User: The target is an acetyltransferase from Halogeometricum borinquense.

Target sequence: MSVRRARPGEYETLSRLQSFLAEPAPDLLAAADVVGTVFVSTAHRNRPVGYLLAVASDDGCHVAELVVHPEYRRTGRARDLLEALFDERPAESAVTVTVAAGNDAARSLYESVGFEESDCRPGYFDNDDAVVYRRTVE

Starting nanobody, numbered sequentially along the chain: EVQLVESGGGLVQAGGSLGLSCSASGLLVILDIMGWYRQAPGKQREFVARIHSYGSTKYADTVKGRFTISRDNAKNTVYLQMNSLKPEDTAVYYCSSETFFFTEYWGQGTLVTVSS

Co-folded model of the target and the binder:
């Protein structure tokens, strides 16, 4: 299993992966080379089968999107994407992610890699509340 | 330094239309939840509209169907198109932003006066 930064020309592949998200941010992905960093999880022939879109500010780093193709789930790829992000962050910096309150699978994943619930935002998504998760990089 | 600068306020007759702009610097409107709030004299500031980073919009019931929030990411600008204006819409209108770390920024406001 390999994680790397996305390459120029991979947008169409990433856009197809984005379709598996319940709350996609297509404007962010389209602007990813300006606003953030994209890691990809690759399968055979170096093909992206998942990605993590992170955006950074003075206050820390936010995971805006994390997706793995359904046929490649439960193989540790989402954890590998998150670990690649953590490895690039300065020690003691914060990483956050905002998750629909009803998305039990995503919440369990984030908790398993050291995120802790830090806030709840009622009505943040069109059809659900958000739970905010935070981790400090060591 | 973050700055939000509203423009487009003025005097308009009831039933008319007015477009407000909010130019941002020191932040990217694509990343934040951008919003419009208003405050009439002697009243508390109230929510008008917001546009989420993923593009979804929400409106106060009192403006739904009459006001439209939008953004232009290339110009780093957020808009509020106000149609079918009523005297009750008279207020100072404020642009706001909220980062993904829940830091809030506010503009200085632009006055909209709707005459009967």
């Amino acid at each position: 299993m390999s994680v790397r930064r996305a390459r120029p020309g991979e947008y169409e592949t990433l856009s197809r992966l984005q379709s598996f998200l319940a709350e996609p941010a297509p404007d962010l992905l389209a602007a990813a080379d300006v606003v953030g960093t994209v890691f990809v999880s690759t399968a055979h022939r170096n093909r992206p089968v998942g990605y993590l879109l992170a955006v950074a500010s003075d206050d820390g780093c936010h995971v805006a999107e994390l997706v793995v193709h359904p046929e490649y789930r439960r193989t540790g790829r989402a954890r590998d994407l998150l670990e690649a992000l953590f490895d690039e962050r300065p020690a003691e910096s914060a990483v956050t992610v905002t998750v629909a309150a009803g998305n039990d699978a995503a919440r369990s994943l984030y908790e398993s890699v050291g995120f802790e619930e830090s806030d709840c935002r009622p009505g943040y998504f069109d059809n659900d509340d958000a739970v905010v998760y935070r981790r400090t990089v060591e | 330094e973050v700055q939000l600068v509203e423009s487009g306020g003025g005097l308009v007759q009831a039933g008319g239309s007015l477009g407000l702009s909010c130019s941002a610097s020191g932040l990217l409107v694509i990343l934040d939840i951008m919003g419009w709030y208003r405050q009439a004299p002697g009243k508390q500031r109230e929510f008008v509209a917001r546009i989420h980073s993923y593009g979804s919009t929400k409106y106060a019931d009192t403006v739904k169907g009459r006001f439209t929030i939008s953004r232009d990411n290339a110009k780093n600008t957020v808009y509020l198109q106000m149609n079918s204006l009523k005297p009750e819409d008279t207020a100072v209108y404020y642009c706001s932003s909220e980062t993904f770390f829940f830091t809030e920024y506010w503009g200085q406001g632009t006055l909209v006066t709707v005459s009967s």

Model: All structures and binding effects here are model predictions, and experiments might show something different.

User: What does F100→L + F102→W do in the binder's CDR3?

Model: F100 rests against target V55 and H62, and F102 against target R121 and V132. With both swaps, predicted binding is reduced, and the design has no reliable pose. Leucine may fill too little space or tryptophan too much, but the pair cannot be separated. The starting nanobody remains the working design.

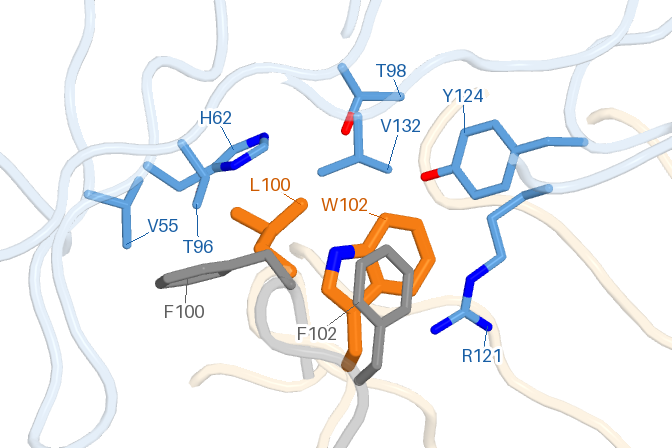
F100→L + F102→W near target V55, H62, R121 and V132, with old side chains gray, new ones orange and target residues blue. Each close-up shows one of several predicted models, with close polar atoms joined by dashes; a bond that most other predictions lack is treated as absent in the text.

User: How about F101→W?

Model: F101, also in CDR3, lies against target D59, G60, C61 and T96. Predicted binding is about unchanged, so the swap is not kept. Tryptophan instead touches and hydrogen-bonds to target D58, while binder R50 loses a bond to the target's Y124 backbone. The gains and losses probably offset each other.

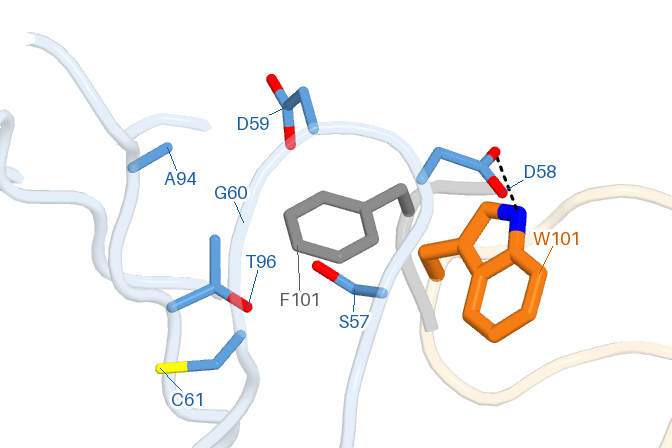
F101→W beside target D58, D59, G60, C61 and T96.

User: And Y54→L in CDR2?

Model: Y54 contacts target A25 and F125. Predicted binding is far weaker, and phenol gives way to leucine only in this discarded design. No dependable pose emerges. The likely reason is that a short, branched side chain cannot cover these loop residues as a flat aromatic ring does.

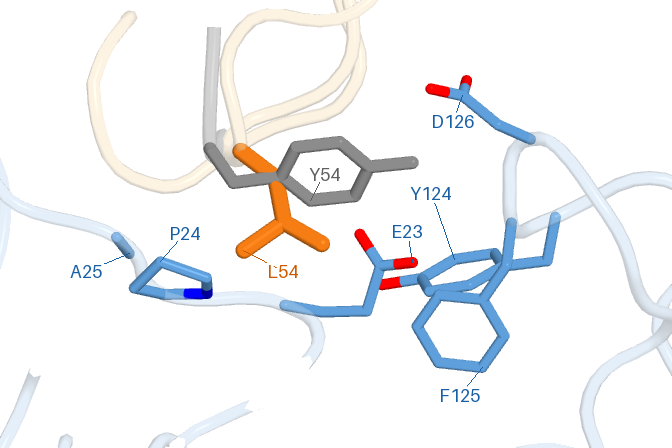
Y54→L near target A25, Y124 and F125.

User: What happens with L31→A in CDR1?

Model: Binder L31 makes hydrophobic contact with target V35 and V55. The swap is expected to enhance affinity, and it enters the working design. Alanine has no lasting target contact, but the pose shifts. Binder I30 trades target D27 for V35, and binder D32 gains a salt bridge to target R121 and a hydrogen bond to Y124, which binder I33 and R50 release. Removing bulk may let the nanobody settle more comfortably.

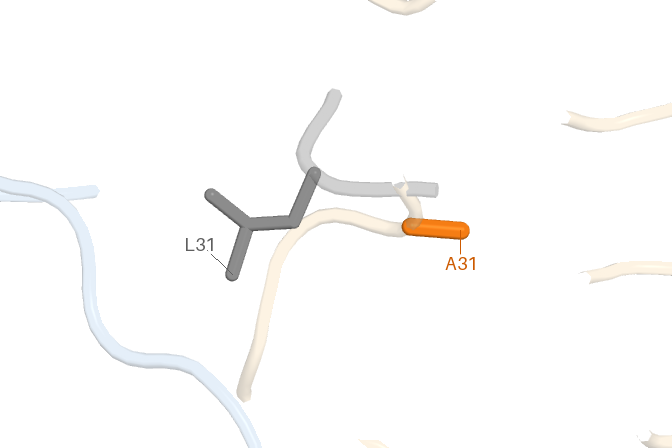
L31→A, with the old binder laid onto the new pose and no target residue close enough to draw.

User: What about Y54→W?

Model: In the working design, Y54 touches target A25 and Y124. Predicted binding is improved, so tryptophan is carried forward. It keeps those contacts and reaches target F125, while binder I30 and F100 pick up target V55. Given the leucine result, this patch seems to reward a broad aromatic surface.

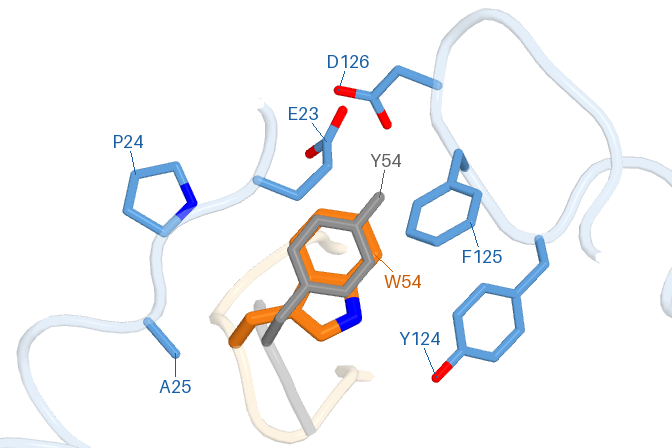
Y54→W beside target A25, Y124 and F125.

User: How does H52→M fare in the same loop?

Model: H52 leans on target Y124 and hydrogen-bonds to its backbone. This design ranks lower, so histidine stays. Methionine still touches Y124 but cannot donate that bond. The salt bridge from binder D32 to target R121 also goes, as do binder T99's contacts with target D58. Histidine's polar ring probably helps position the interface.

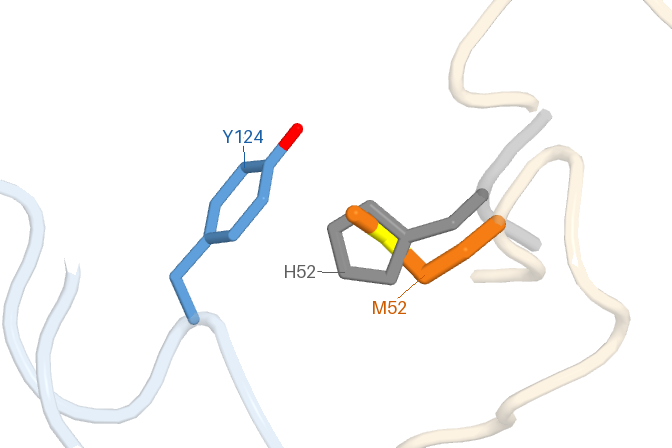
H52→M next to target Y124.

User: And S56→H, further along CDR2?

Model: S56 hydrogen-bonds to target D126. Predicted binding is essentially unchanged, and serine is retained. Histidine keeps the bond and adds packing against D126, and binder W54 gains a bond to target Y124. However, binder H52 and F100 lose their bonds to target Y124 and S57, which may cancel any benefit.

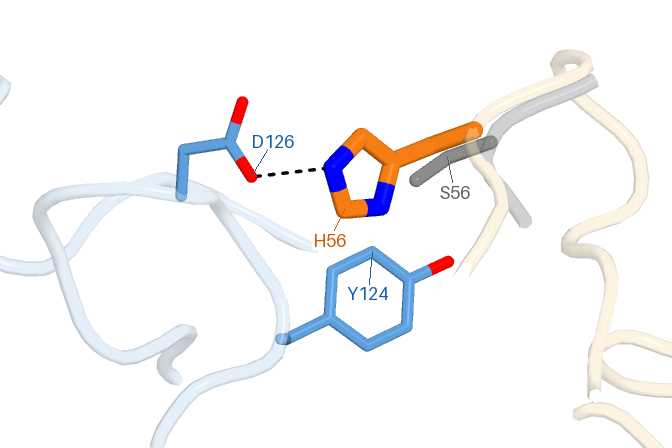
S56→H near target Y124 and D126.

User: What does T99→N + F101→S do in CDR3?

Model: T99 touches and hydrogen-bonds to target D58. F101 now spreads across target S57, D58, G60, C61, A94, T96 and R134. The pair is computed to be unfavorable and is dropped. Asparagine still bonds to D58 and serine bonds to target D59, but the ring's broad packing disappears, and binder F100 lets go of target S57. That lost surface is a plausible cause, though neither swap is isolated.

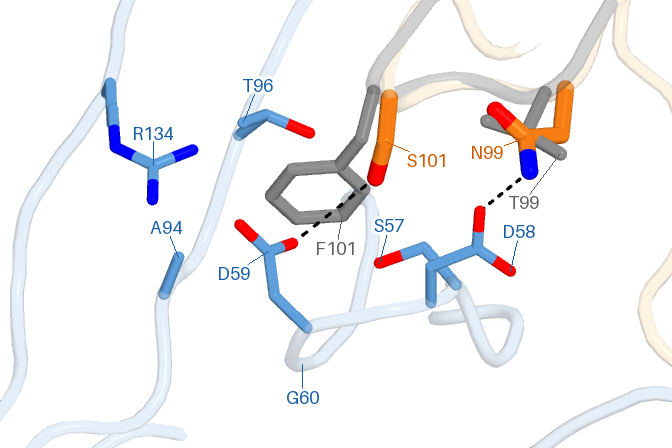
T99→N + F101→S near target S57, D58, D59 and T96.

User: What about F100→S?

Model: F100 sits against target V55, S57 and H62, and its backbone hydrogen-bonds to S57. The swap is expected to reduce affinity sharply, so phenylalanine stays. The binder can no longer be placed with confidence. A small polar side chain presumably leaves this patch on the target's strands uncovered.

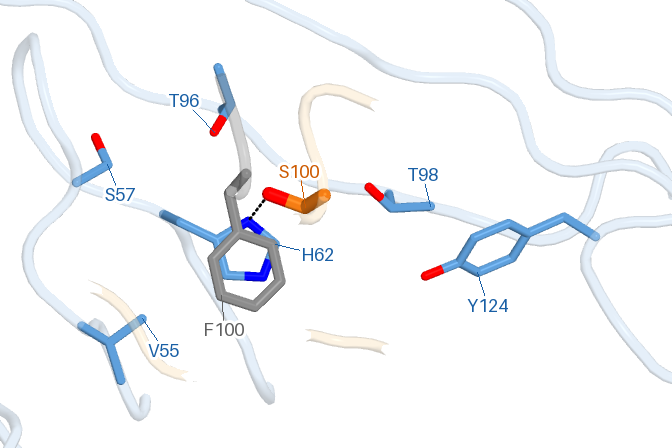
F100→S near target V55, S57 and H62.

User: And I33→W + F100→T?

Model: I33, in CDR1, only grazes target R121, while F100 has the contacts just described. This design ranks far lower and is set aside, without a trustworthy pose. Losing the ring at 100 could be enough, as it is with serine, so the effect of tryptophan at 33 remains unknown.

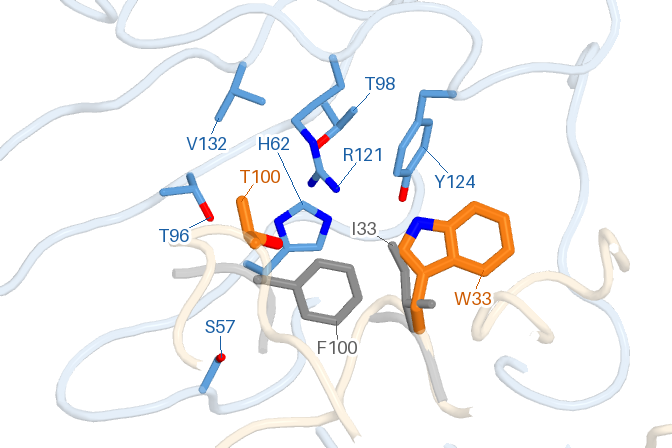
I33→W + F100→T laid onto the earlier design's pose, near target S57, H62, R121 and Y124.

User: How about T99→I?

Model: T99 holds target D58 through its hydrogen bond and packing. Predicted binding is much weaker, and threonine remains. Isoleucine makes no stable target contact and the pose moves: binder D32 loses its salt bridge to target R121, and binder W54 leaves target A25. New contacts from binder I33 to target Y124 and N73 to target D27 do not compensate. A purely hydrophobic side chain may be poorly suited beside the acidic D58.

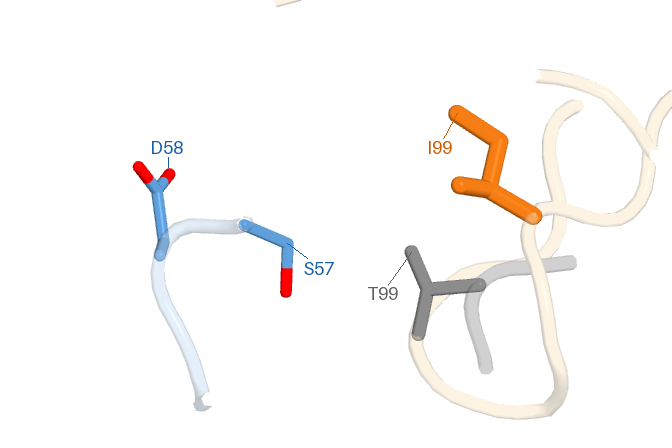
T99→I beside target S57 and D58.

User: What does F101→L do?

Model: F101 covers the target surface around S57, G60, C61 and T96. Predicted binding is reduced, so the working design stands. Leucine touches only target D58 and D59, and binder F100 loses its hold on target S57. Hydrophobicity alone seems unable to replace the ring's reach in this pose.

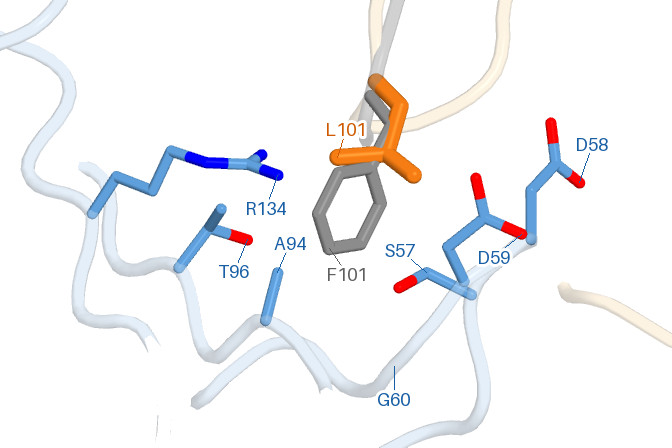
F101→L near target D58, D59, G60 and T96.

User: And S56→Q?

Model: S56 has its hydrogen bond to target D126. The design ranks about the same and is not adopted. Glutamine lies against D126 and bonds to the target's Y124 backbone instead, while binder F100 loses its backbone bond to target S57. Together with histidine, this suggests the site accepts polar side chains of various sizes.

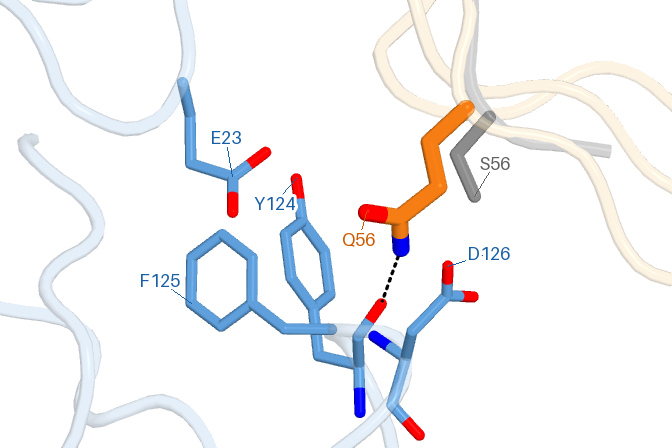
S56→Q near target Y124 and D126.

User: What happens with S53→Y + T99→N?

Model: S53, in CDR2, just brushes target L28, and T99 bonds to target D58. Predicted binding is stronger, and both swaps join the working design. Tyrosine nestles against target A25 and L28, while asparagine has no persistent target contact. In the shifted pose, binder R71 forms a salt bridge with target D27, I30 touches D27 and I33 meets target Y124. Binder D32 gives up its bonds to target R121 and Y124.

The new aromatic packing is a plausible source of the gain, but neither swap is tested alone. Evidently, bonding to D58 is not required in every pose.

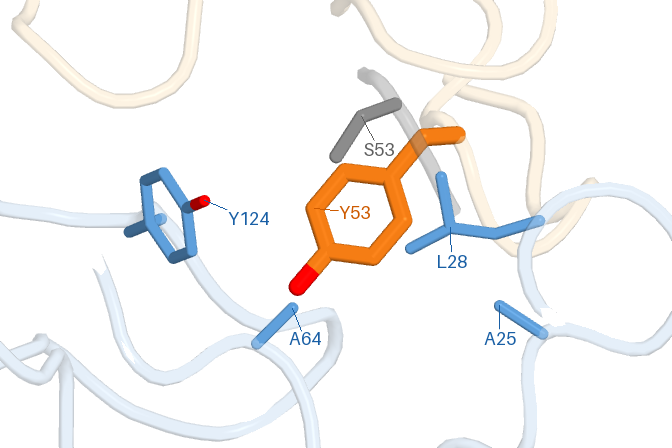
S53→Y near target A25, L28, A64 and Y124.

User: What about V29→F + F101→S?

Model: V29, in CDR1, has no regular target contact, and F101 now touches target G60, C61 and H62. Predicted binding is roughly unchanged, so neither swap is kept. F29 also stays off the target, while serine touches target D58 and bonds to its backbone. Binder T103 bonds to D58 too, binder R50 bonds to target Y124, and binder L28 meets target V35, but R71 loses its salt bridge. The new contacts may offset the lost ring, which seems less important in this pose.

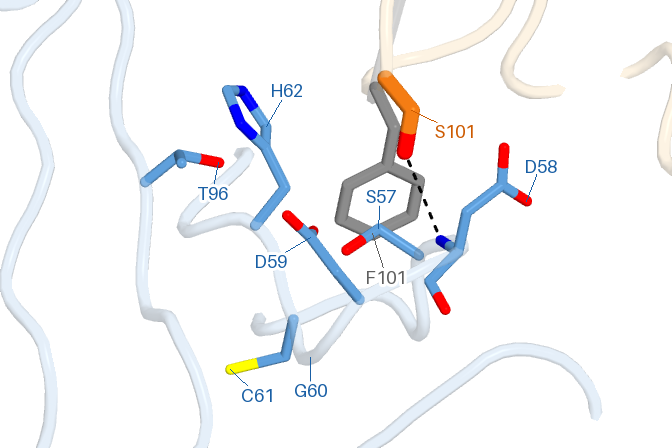
F101→S near target D58, G60, C61 and H62.

User: Which design is best overall, and what does this target want?

Model: The best carries L31→A + S53→Y + Y54→W + T99→N. It ranks far higher than the start, with a moderately confident predicted interface.

Final sequence: EVQLVESGGGLVQAGGSLGLSCSASGLLVIADIMGWYRQAPGKQREFVARIHYWGSTKYADTVKGRFTISRDNAKNTVYLQMNSLKPEDTAVYYCSSENFFFTEYWGQGTLVTVSS

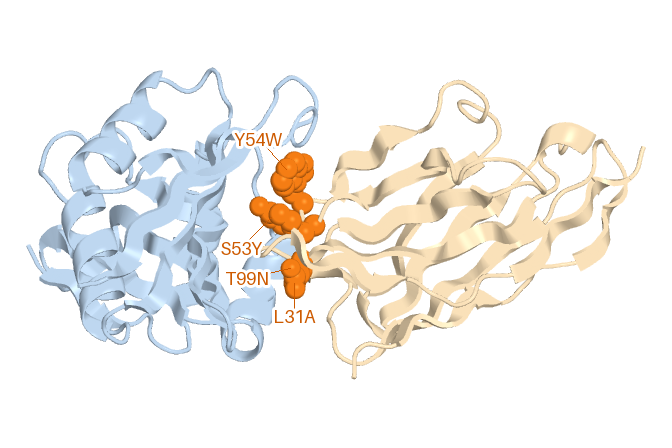
The final complex, with the target pale blue, the binder pale orange and the side chains that differ from the start as orange spheres.

The predictions favor aromatic coverage. Binder position 54 does best with tryptophan, spanning target E23, A25, Y124 and F125, and position 100 with phenylalanine, against target L28, V55, H62 and A64. Tyrosine at 53 adds packing on target A25 and L28, and F102 covers target R121, Y124 and V132, though neither is tested alone. Position 101 accepts phenylalanine or tryptophan, and its need for a ring seems to depend on the pose.

Polar contacts surround these rings. The predictions favor histidine at 52, bonded to the target's Y124 backbone, and tolerate serine, histidine or glutamine at 56 beside target D126. In the final pose, binder E98 pairs with target R121, and binder R71 and N73 engage target D27. Position 31 does better with small alanine than with leucine.

The swaps to avoid, by these predictions, are those that remove the ring at 54 or 100, along with methionine at 52, isoleucine at 99 and leucine at 101.